The target is a YdhG-like domain-containing protein from Enterococcus.

Target sequence: MKDINEFFSTISEPEHRKRAEELFDWTMKSYPQFNVVIKWNQPMFTDHGTFIIAYSSSKKHLSIAPETVAISAFKEAIEKSGYQHTDNIIKITWDQPIDFSLLKKIIDYNIQEKIDYTKFWRE

Starting binder sequence: SKEELRRYIRINEDTIAEMNKDIAEVDKKLKETGSKSTANELRRMKSYVKDAIPVKKEDIKDAKKELQ

Modelled complex:
């Protein structure tokens, strides 16, 4: 089984790795009910078996993957924080601060919207 | 170090291979399923993977240049 240490090991810059560790630790502290599955070399957080949010990294940014519906719902807030995004991914460059208030709102939205979900992904 | 770069490249290449294998399995299941719920779930997974692979390919390309 892949573990979280392999994910962190692919982040070669110490300051970037510390940033990713901070995000992971904040998530687990804030949502102790979450389970973590490592897939595609990224932590995926689940609540009662359904996917809530995943994090990944690249040379240029952290990626936040909260599902398309969540990005659509928070599009204006994401852009106001200064983040670029696709339909599936919010990009936080290593120069940008992590907007934990926004992340909390996105995660809480997914938890509530998926409270009756039994499937891993949204329909 | 060059060893760290080679490991980084290998991990990302293995990840892309896993993603491609998962997409192929999704395509097979989409042909077999009659469930709207299952099909939608599979398509969302595929959409994410298709979005993520180019980012990893660019990272590999950059790492290979640095290794030279």
């Amino acid at each position: 089984m892949k573990d979280i240490n392999e994910f962190f090991s692919t982040i070669s810059e110490p300051e970037h790795r510390k940033r990713a560790e901070e995000l992971f630790d904040w998530t687990m502290k804030s949502y102790p009910q979450f389970n973590v599955v490592i897939k595609w070399n990224q932590p995926m957080f689940t609540d009662h078996g359904t996917f809530i949010i995943a994090y990944s990294s690249s040379k240029k940014h952290l990626s936040i993957a909260p599902e398309t519906v969540a990005i659509s719902a928070f599009k204006e807030a994401i852009e106001k924080s200064g983040y670029q995004h696709t339909d599936n991914i919010i990009k936080i460059t290593w120069d940008q601060p992590i907007d934990f208030s926004l992340l909390k709102k996105i995660i809480d939205y997914n938890i509530q919207e998926k409270i009756d979900y039994t499937k891993f992904w949204r329909e | 170090s060059k060893e760290e770069l080679r490991r980084y490249i290998r991990i990302n290449e293995d990840t892309i291979a896993e993603m491609n294998k998962d997409i192929a399995e999704v395509d097979k299941k989409l042909k077999e399923t009659g469930s709207k719920s299952t099909a939608n779930e599979l398509r969302r997974m595929k959409s994410y993977v298709k979005d993520a692979i180019p980012v990893k390919k660019e990272d590999i390309k950059d790492a290979k240049k640095e290794l030279q």

All structures and binding effects described here are predicted by computer; none was measured in a laboratory.

## Step 1: S47->N

What does S47->N, in the binder's second helix, do to the starting design?

It is predicted to weaken binding. S47 hydrogen-bonds to target N88, whereas the longer asparagine only grazes that residue, so the lost bond may be the cost in this setting. The starting design remains the parent sequence, the best so far and the base for the next mutation.

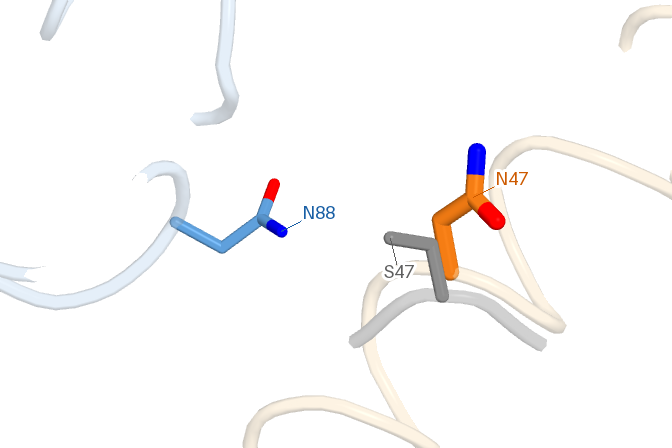
S47->N beside target N88, with the old side chain in gray, the new one in orange and the target in blue. Only one of the repeated predictions is pictured each time, with dashes for its possible hydrogen bonds; a bond that most other predictions lack is treated as absent in the text.

## Step 2: E41->L

How does the binder fare with E41->L in its second helix?

It underperforms the parent sequence in silico and is dropped. E41 lies against target K119 and W121 and hydrogen-bonds to the backbone of F120 and W121. Leucine's side chain cannot form such bonds and keeps only the W121 contact. Binder N40, R44 and M45 also lose interactions, suggesting that the surrounding patch loosens.

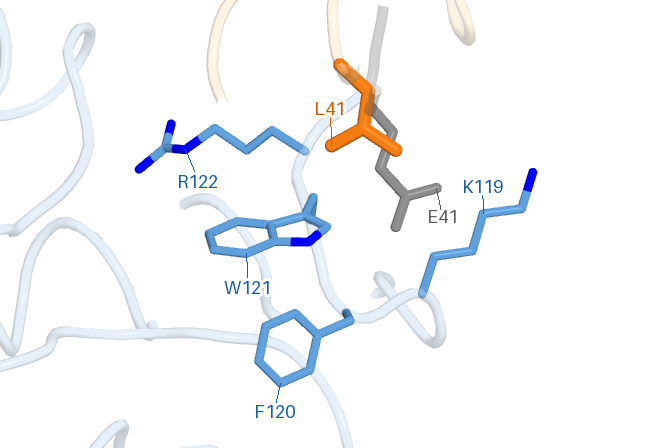
E41->L with target K119, F120, W121 and R122.

## Step 3: S35->D

What follows from S35->D, in the binder's loop?

Predicted binding is about the same, and the parent sequence stays. Neither serine nor aspartate makes lasting contact with the target, which probably explains why the added charge matters little.

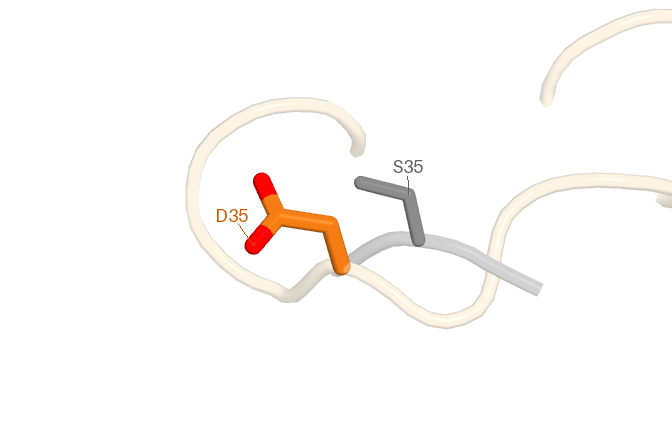
S35->D, with no target residue near enough to be drawn.

## Step 4: D59->P

What is the effect of D59->P, late in the binder's second helix?

The variant is less likely to bind, by the model, and is discarded. D59 rests against target S58 and K59 and hydrogen-bonds to the K59 backbone, and proline keeps none of this. Lacking a backbone amide hydrogen, proline may also distort the helix. New contacts from binder Y48 and K56 apparently fail to compensate.

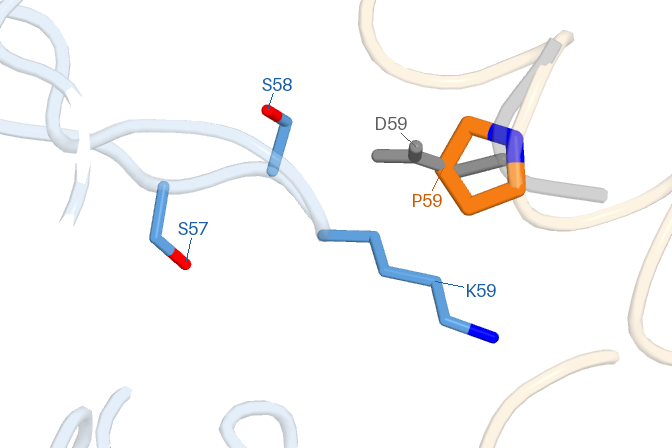
D59->P near target S57, S58 and K59.

## Step 5: R7->Q, D22->M, S47->Y

What happens when R7->Q and D22->M in the binder's first helix join S47->Y in its second?

Together they are predicted to weaken binding greatly, so none is kept. Q7 loses the hydrogen bond to target S9. M22 touches target W40 but gives up aspartate's hydrogen bond to it and the salt bridge with target K39. Y47 bonds to target N88 through its own backbone. Losing the charge pair is a plausible cause, but the mutations are not tested separately.

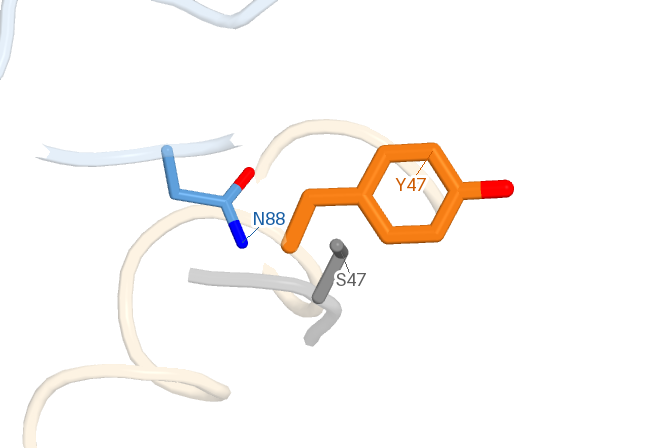
S47->Y next to target N88.

## Step 6: Y48->I, D59->T

How do the binder's second-helix mutations Y48->I and D59->T compare with the parent sequence?

The pair performs about equally in silico and is not adopted. Y48 contacts target W40, Q42, A65 and I89 and hydrogen-bonds to Q42, while the smaller I48 meets W121 instead. T59 preserves the contact with target S58 and the bond to the K59 backbone. New salt bridges, from binder E41 to target K119 and binder E58 to target K60, may offset the missing ring.

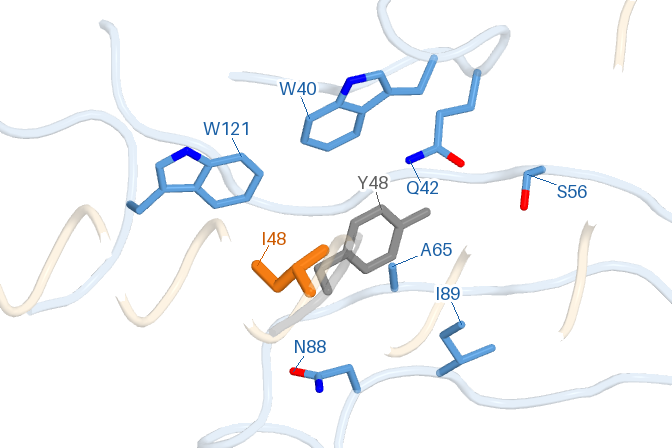
Y48->I among target residues including W40, Q42, A65, I89 and W121.

## Step 7: S47->N, A52->I

What comes of combining S47->N with A52->I in the binder's second helix?

By the model, this design is about as likely to bind as the parent sequence, which stays. N47 again trades the hydrogen bond to target N88 for a faint touch, while I52 reaches target I89 where alanine had no stable partner. Since S47->N alone underperformed, the added hydrophobic contact probably makes up the difference.

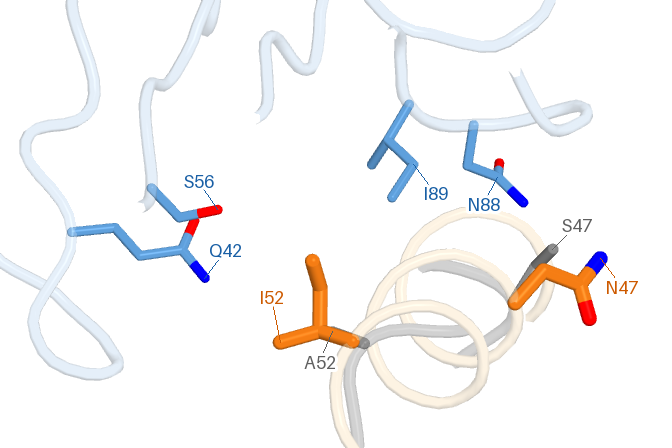
A52->I and S47->N with target Q42, S56, N88 and I89.

## Step 8: M19->L, E41->I, M45->W

How does the binder respond to M19->L in its first helix with E41->I and M45->W in its second?

It is far less likely to bind, by the model, and is set aside. In the parent sequence, M19 touches target W40, M45 touches W40 and W121, and E41 bonds to the target backbone at F120 and W121. The variant cannot be placed reliably on the target, so its contacts are unknown. A bulky tryptophan might crowd the target's rings, but that is conjecture.

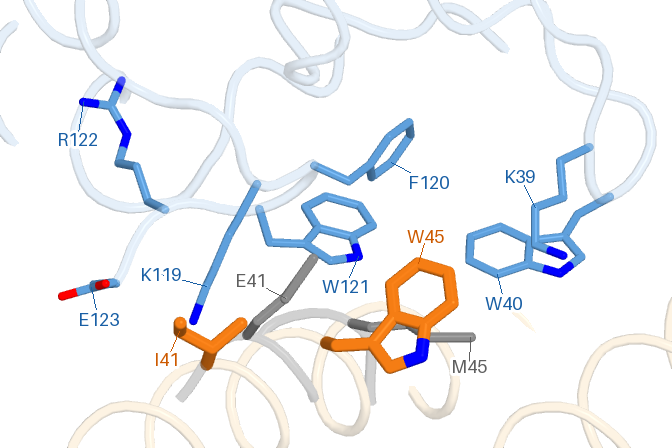
E41->I and M45->W with target K39, W40 and the stretch from K119 to E123.

## Step 9: R7->K, T38->I

Where do R7->K in the first helix and T38->I in the second leave the binder?

They leave predicted binding roughly unchanged, and neither is retained. K7 only skims target S9, to which arginine was hydrogen-bonded. I38 settles against target R122, whereas threonine just brushed K119. Binder N40 and E41 lose some contacts, so gains and losses may cancel.

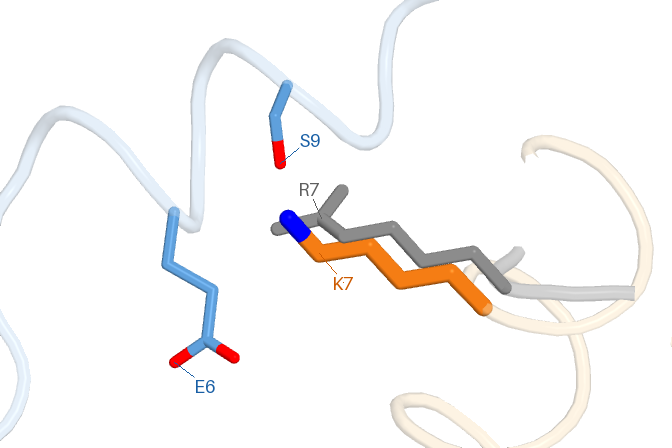
R7->K beside target E6 and S9.

## Step 10: M19->Q, S47->D, D59->A

What results from M19->Q in the binder's first helix plus S47->D and D59->A in its second?

The combination underperforms in silico, leaving the parent sequence in place. Q19 still lies against target W40, but D47 loses the hydrogen bond to target N88, and A59 lets go of target S58 and K59. Those lost polar contacts are plausible causes, though no single mutation can be blamed.

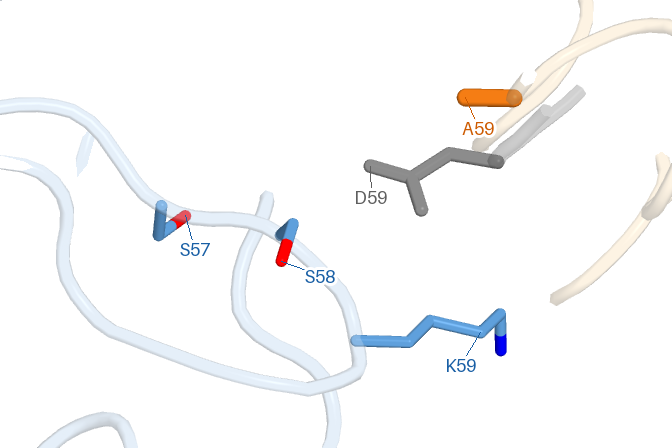
D59->A with target S57, S58 and K59.

## Step 11: R44->Q, V55->L

What do R44->Q and V55->L, both in the binder's second helix, do together?

They are predicted to strengthen binding, and the variant becomes the parent sequence. R44 hydrogen-bonded to the backbone of target R122 and E123, whereas Q44 merely grazes target E67. V55 only brushed target S58 and H61, but the longer leucine rests against K91. Binder D59 also gains a hydrogen bond to target S58. A closer fit along this part of the helix may outweigh the loss of arginine's bonds, although neither mutation is isolated.

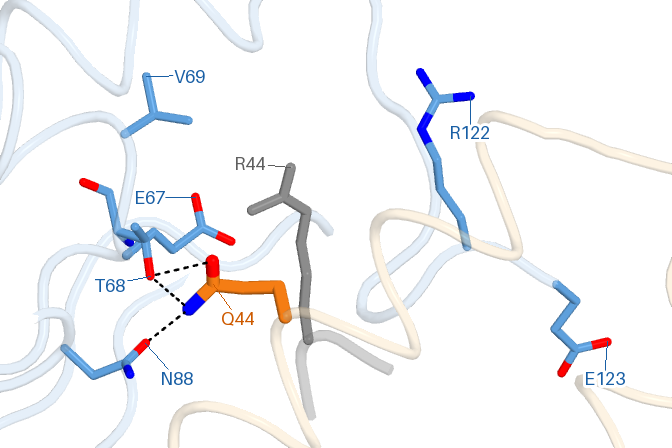
R44->Q among target residues including E67, T68, R122 and E123.

## Step 12: M19->V, D51->Y, E66->W

How does the new parent sequence take M19->V in its first helix with D51->Y and E66->W in its second?

The variant underperforms by a wide margin in silico and is rejected. V19 keeps contact with target W40. D51 hydrogen-bonded to target T86 and N88, but tyrosine simply leans on N88, and binder S47 loses its bonds to that residue too. W66 forfeits the salt bridge with target K59. Replacing these acidic groups with large rings probably dismantles useful polar interactions.

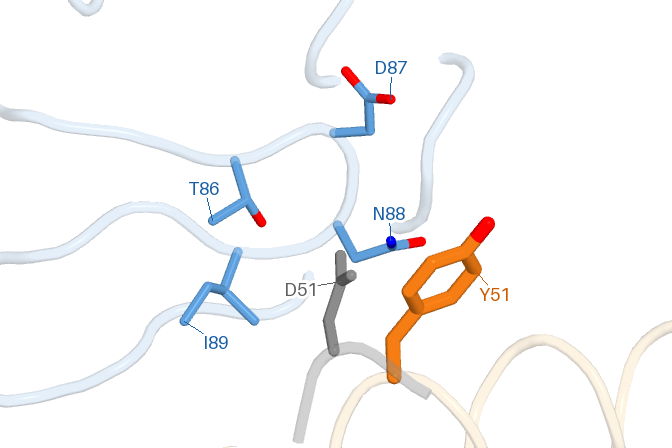
D51->Y against target T86, D87, N88 and I89.

## Step 13: N12->L, D27->L, E41->K

What is the outcome of N12->L and D27->L in the binder's first helix with E41->K in its second?

This design is more likely to bind, by the model, and all three mutations enter the parent sequence. By now E41 has only a marginal contact with target R122, while K41 lies against W121, as lysine's long chain often does with aromatic rings. Binder positions 12 and 27 have no consistent target partner before or after, though leucine favors helices and may steady the fold. Either effect could contribute.

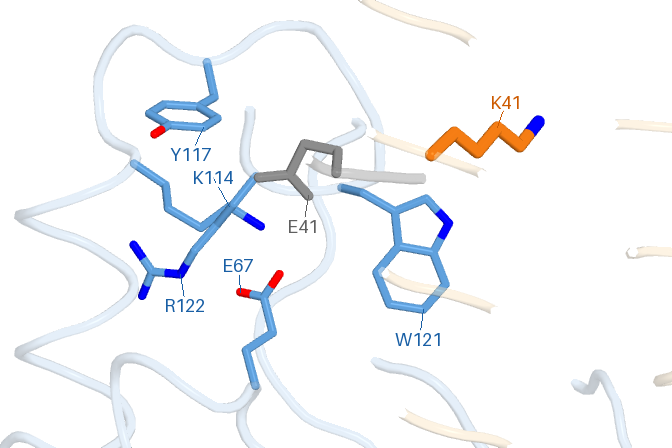
E41->K with target E67, K114, Y117, W121 and R122.

## Step 14: T15->F, M45->V, L55->W

What happens with T15->F in the binder's first helix and M45->V and L55->W in its second?

Binding is predicted to weaken sharply, and the parent sequence is kept. Beforehand, T15 touches target W40, M45 touches W40 and W121, and L55 touches K91. The variant yields no trustworthy arrangement of the complex, so contacts cannot explain the result. The large new rings may not fit where smaller side chains already meet the target.

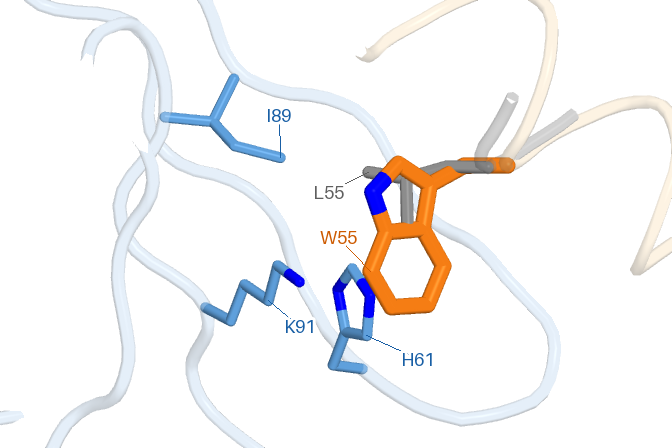
L55->W near target H61, I89 and K91.

## Step 15: D22->E, M45->V, D51->H

How does the binder do with D22->E in its first helix and M45->V and D51->H in its second?

In silico it underperforms the parent sequence and goes no further. E22 keeps the salt bridge with target K39 but touches W40 without hydrogen-bonding to it. V45 still reaches target W40 and W121. H51 bonds to target D87 in place of T86 and N88. The short aspartates may position their hydrogen bonds better, though the smaller valine could also play a part.

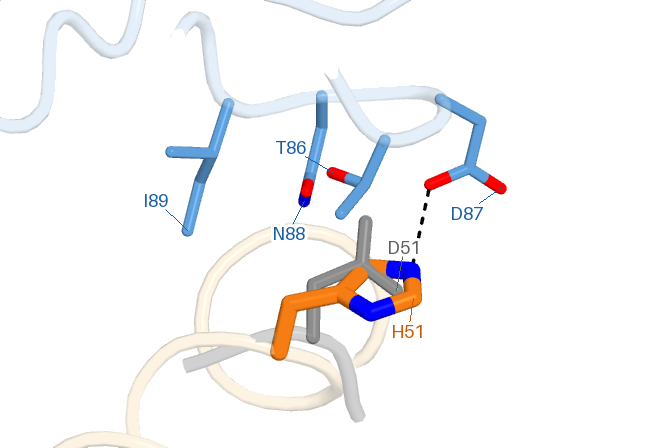
D51->H beside target T86, D87, N88 and I89.

## Step 16: Y48->H

What does Y48->H, in the middle of the binder's second helix, do on its own?

It outperforms the parent sequence in silico and is carried forward. Histidine keeps tyrosine's contact with target W40 and its hydrogen bond to Q42. It leaves target A65 and I89 and nestles against Q42, M44, F51 and W121. The smaller polar ring seems to suit this largely aromatic pocket, even though binder Q44 and D51 give up some interactions.

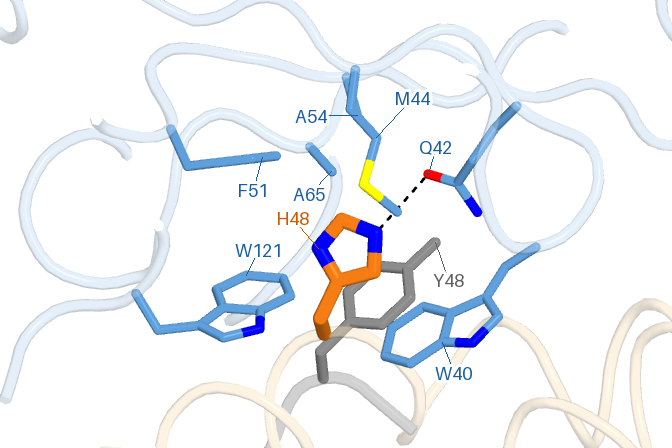
Y48->H among target residues including W40, Q42, M44, F51 and W121.

## Step 17: S47->N

How does S47->N fare in the second helix of the current parent sequence?

Predicted binding stays about level, so serine is retained. Here S47 has only glancing contact with target T68 and N88, and N47 bonds to N88 through its own backbone. Unlike in step 1, serine has no hydrogen bond to lose, which may be why the same mutation now costs little.

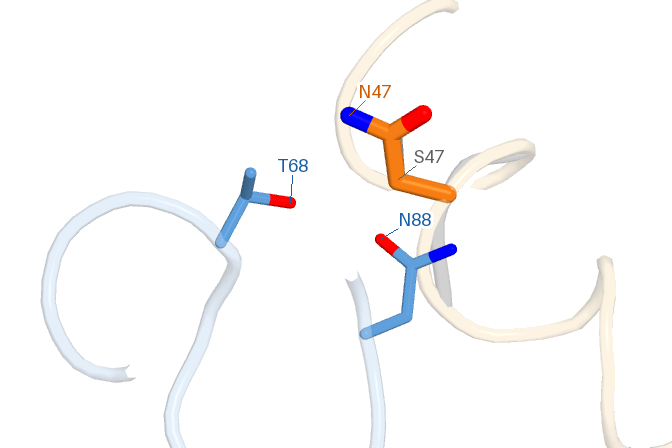
S47->N with target T68 and N88.

## The resulting design

The best design overall comes from step 16 and carries N12->L, D27->L, E41->K, R44->Q, Y48->H and V55->L. By the model, it is far more likely to bind than the starting design, and its interface is predicted with confidence.

Final binder sequence: SKEELRRYIRILEDTIAEMNKDIAEVLKKLKETGSKSTANKLRQMKSHVKDAIPLKKEDIKDAKKELQ

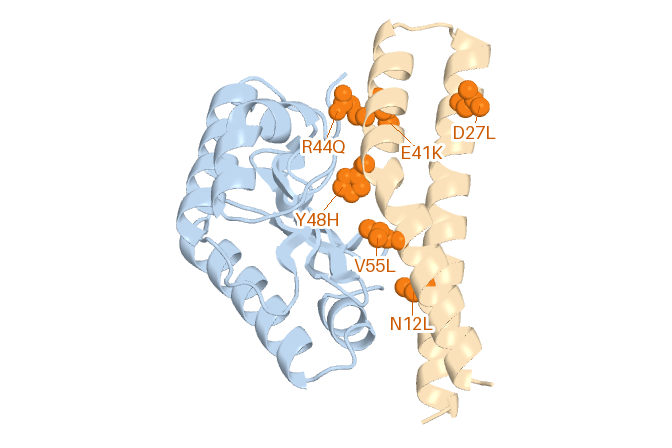
The whole final complex, with the target in pale blue, the binder in pale orange and the side chains that differ from the start as orange spheres.

## What this target wants

The predictions favor a binder that surrounds target W40 and W121 with moderately sized side chains. Binder T15, E18, M19, D22 and V49 meet W40, K41 and Q44 meet W121, and M45 and H48 touch both. The clearest single preference is histidine over tyrosine at position 48, where a compact ring also hydrogen-bonds to target Q42. K41, Q44 and L55, which ends up against target H61, are supported only as parts of combined mutations.

Around this core, the predictions favor short polar side chains: D22 for target K39 and W40, D51 for target T86 and N88, and aspartate or perhaps threonine at position 59 for target S58 and the K59 backbone. The value of binder S47 depends on its surroundings, and loop position 35 tolerates aspartate.

The predictions argue against proline at binder position 59 and, at least in the starting design, leucine at 41. They also disfavor combinations that strip away the polar contacts or put large aromatic residues at positions 15, 45, 47, 51, 55 or 66, although none of those rings was tested alone.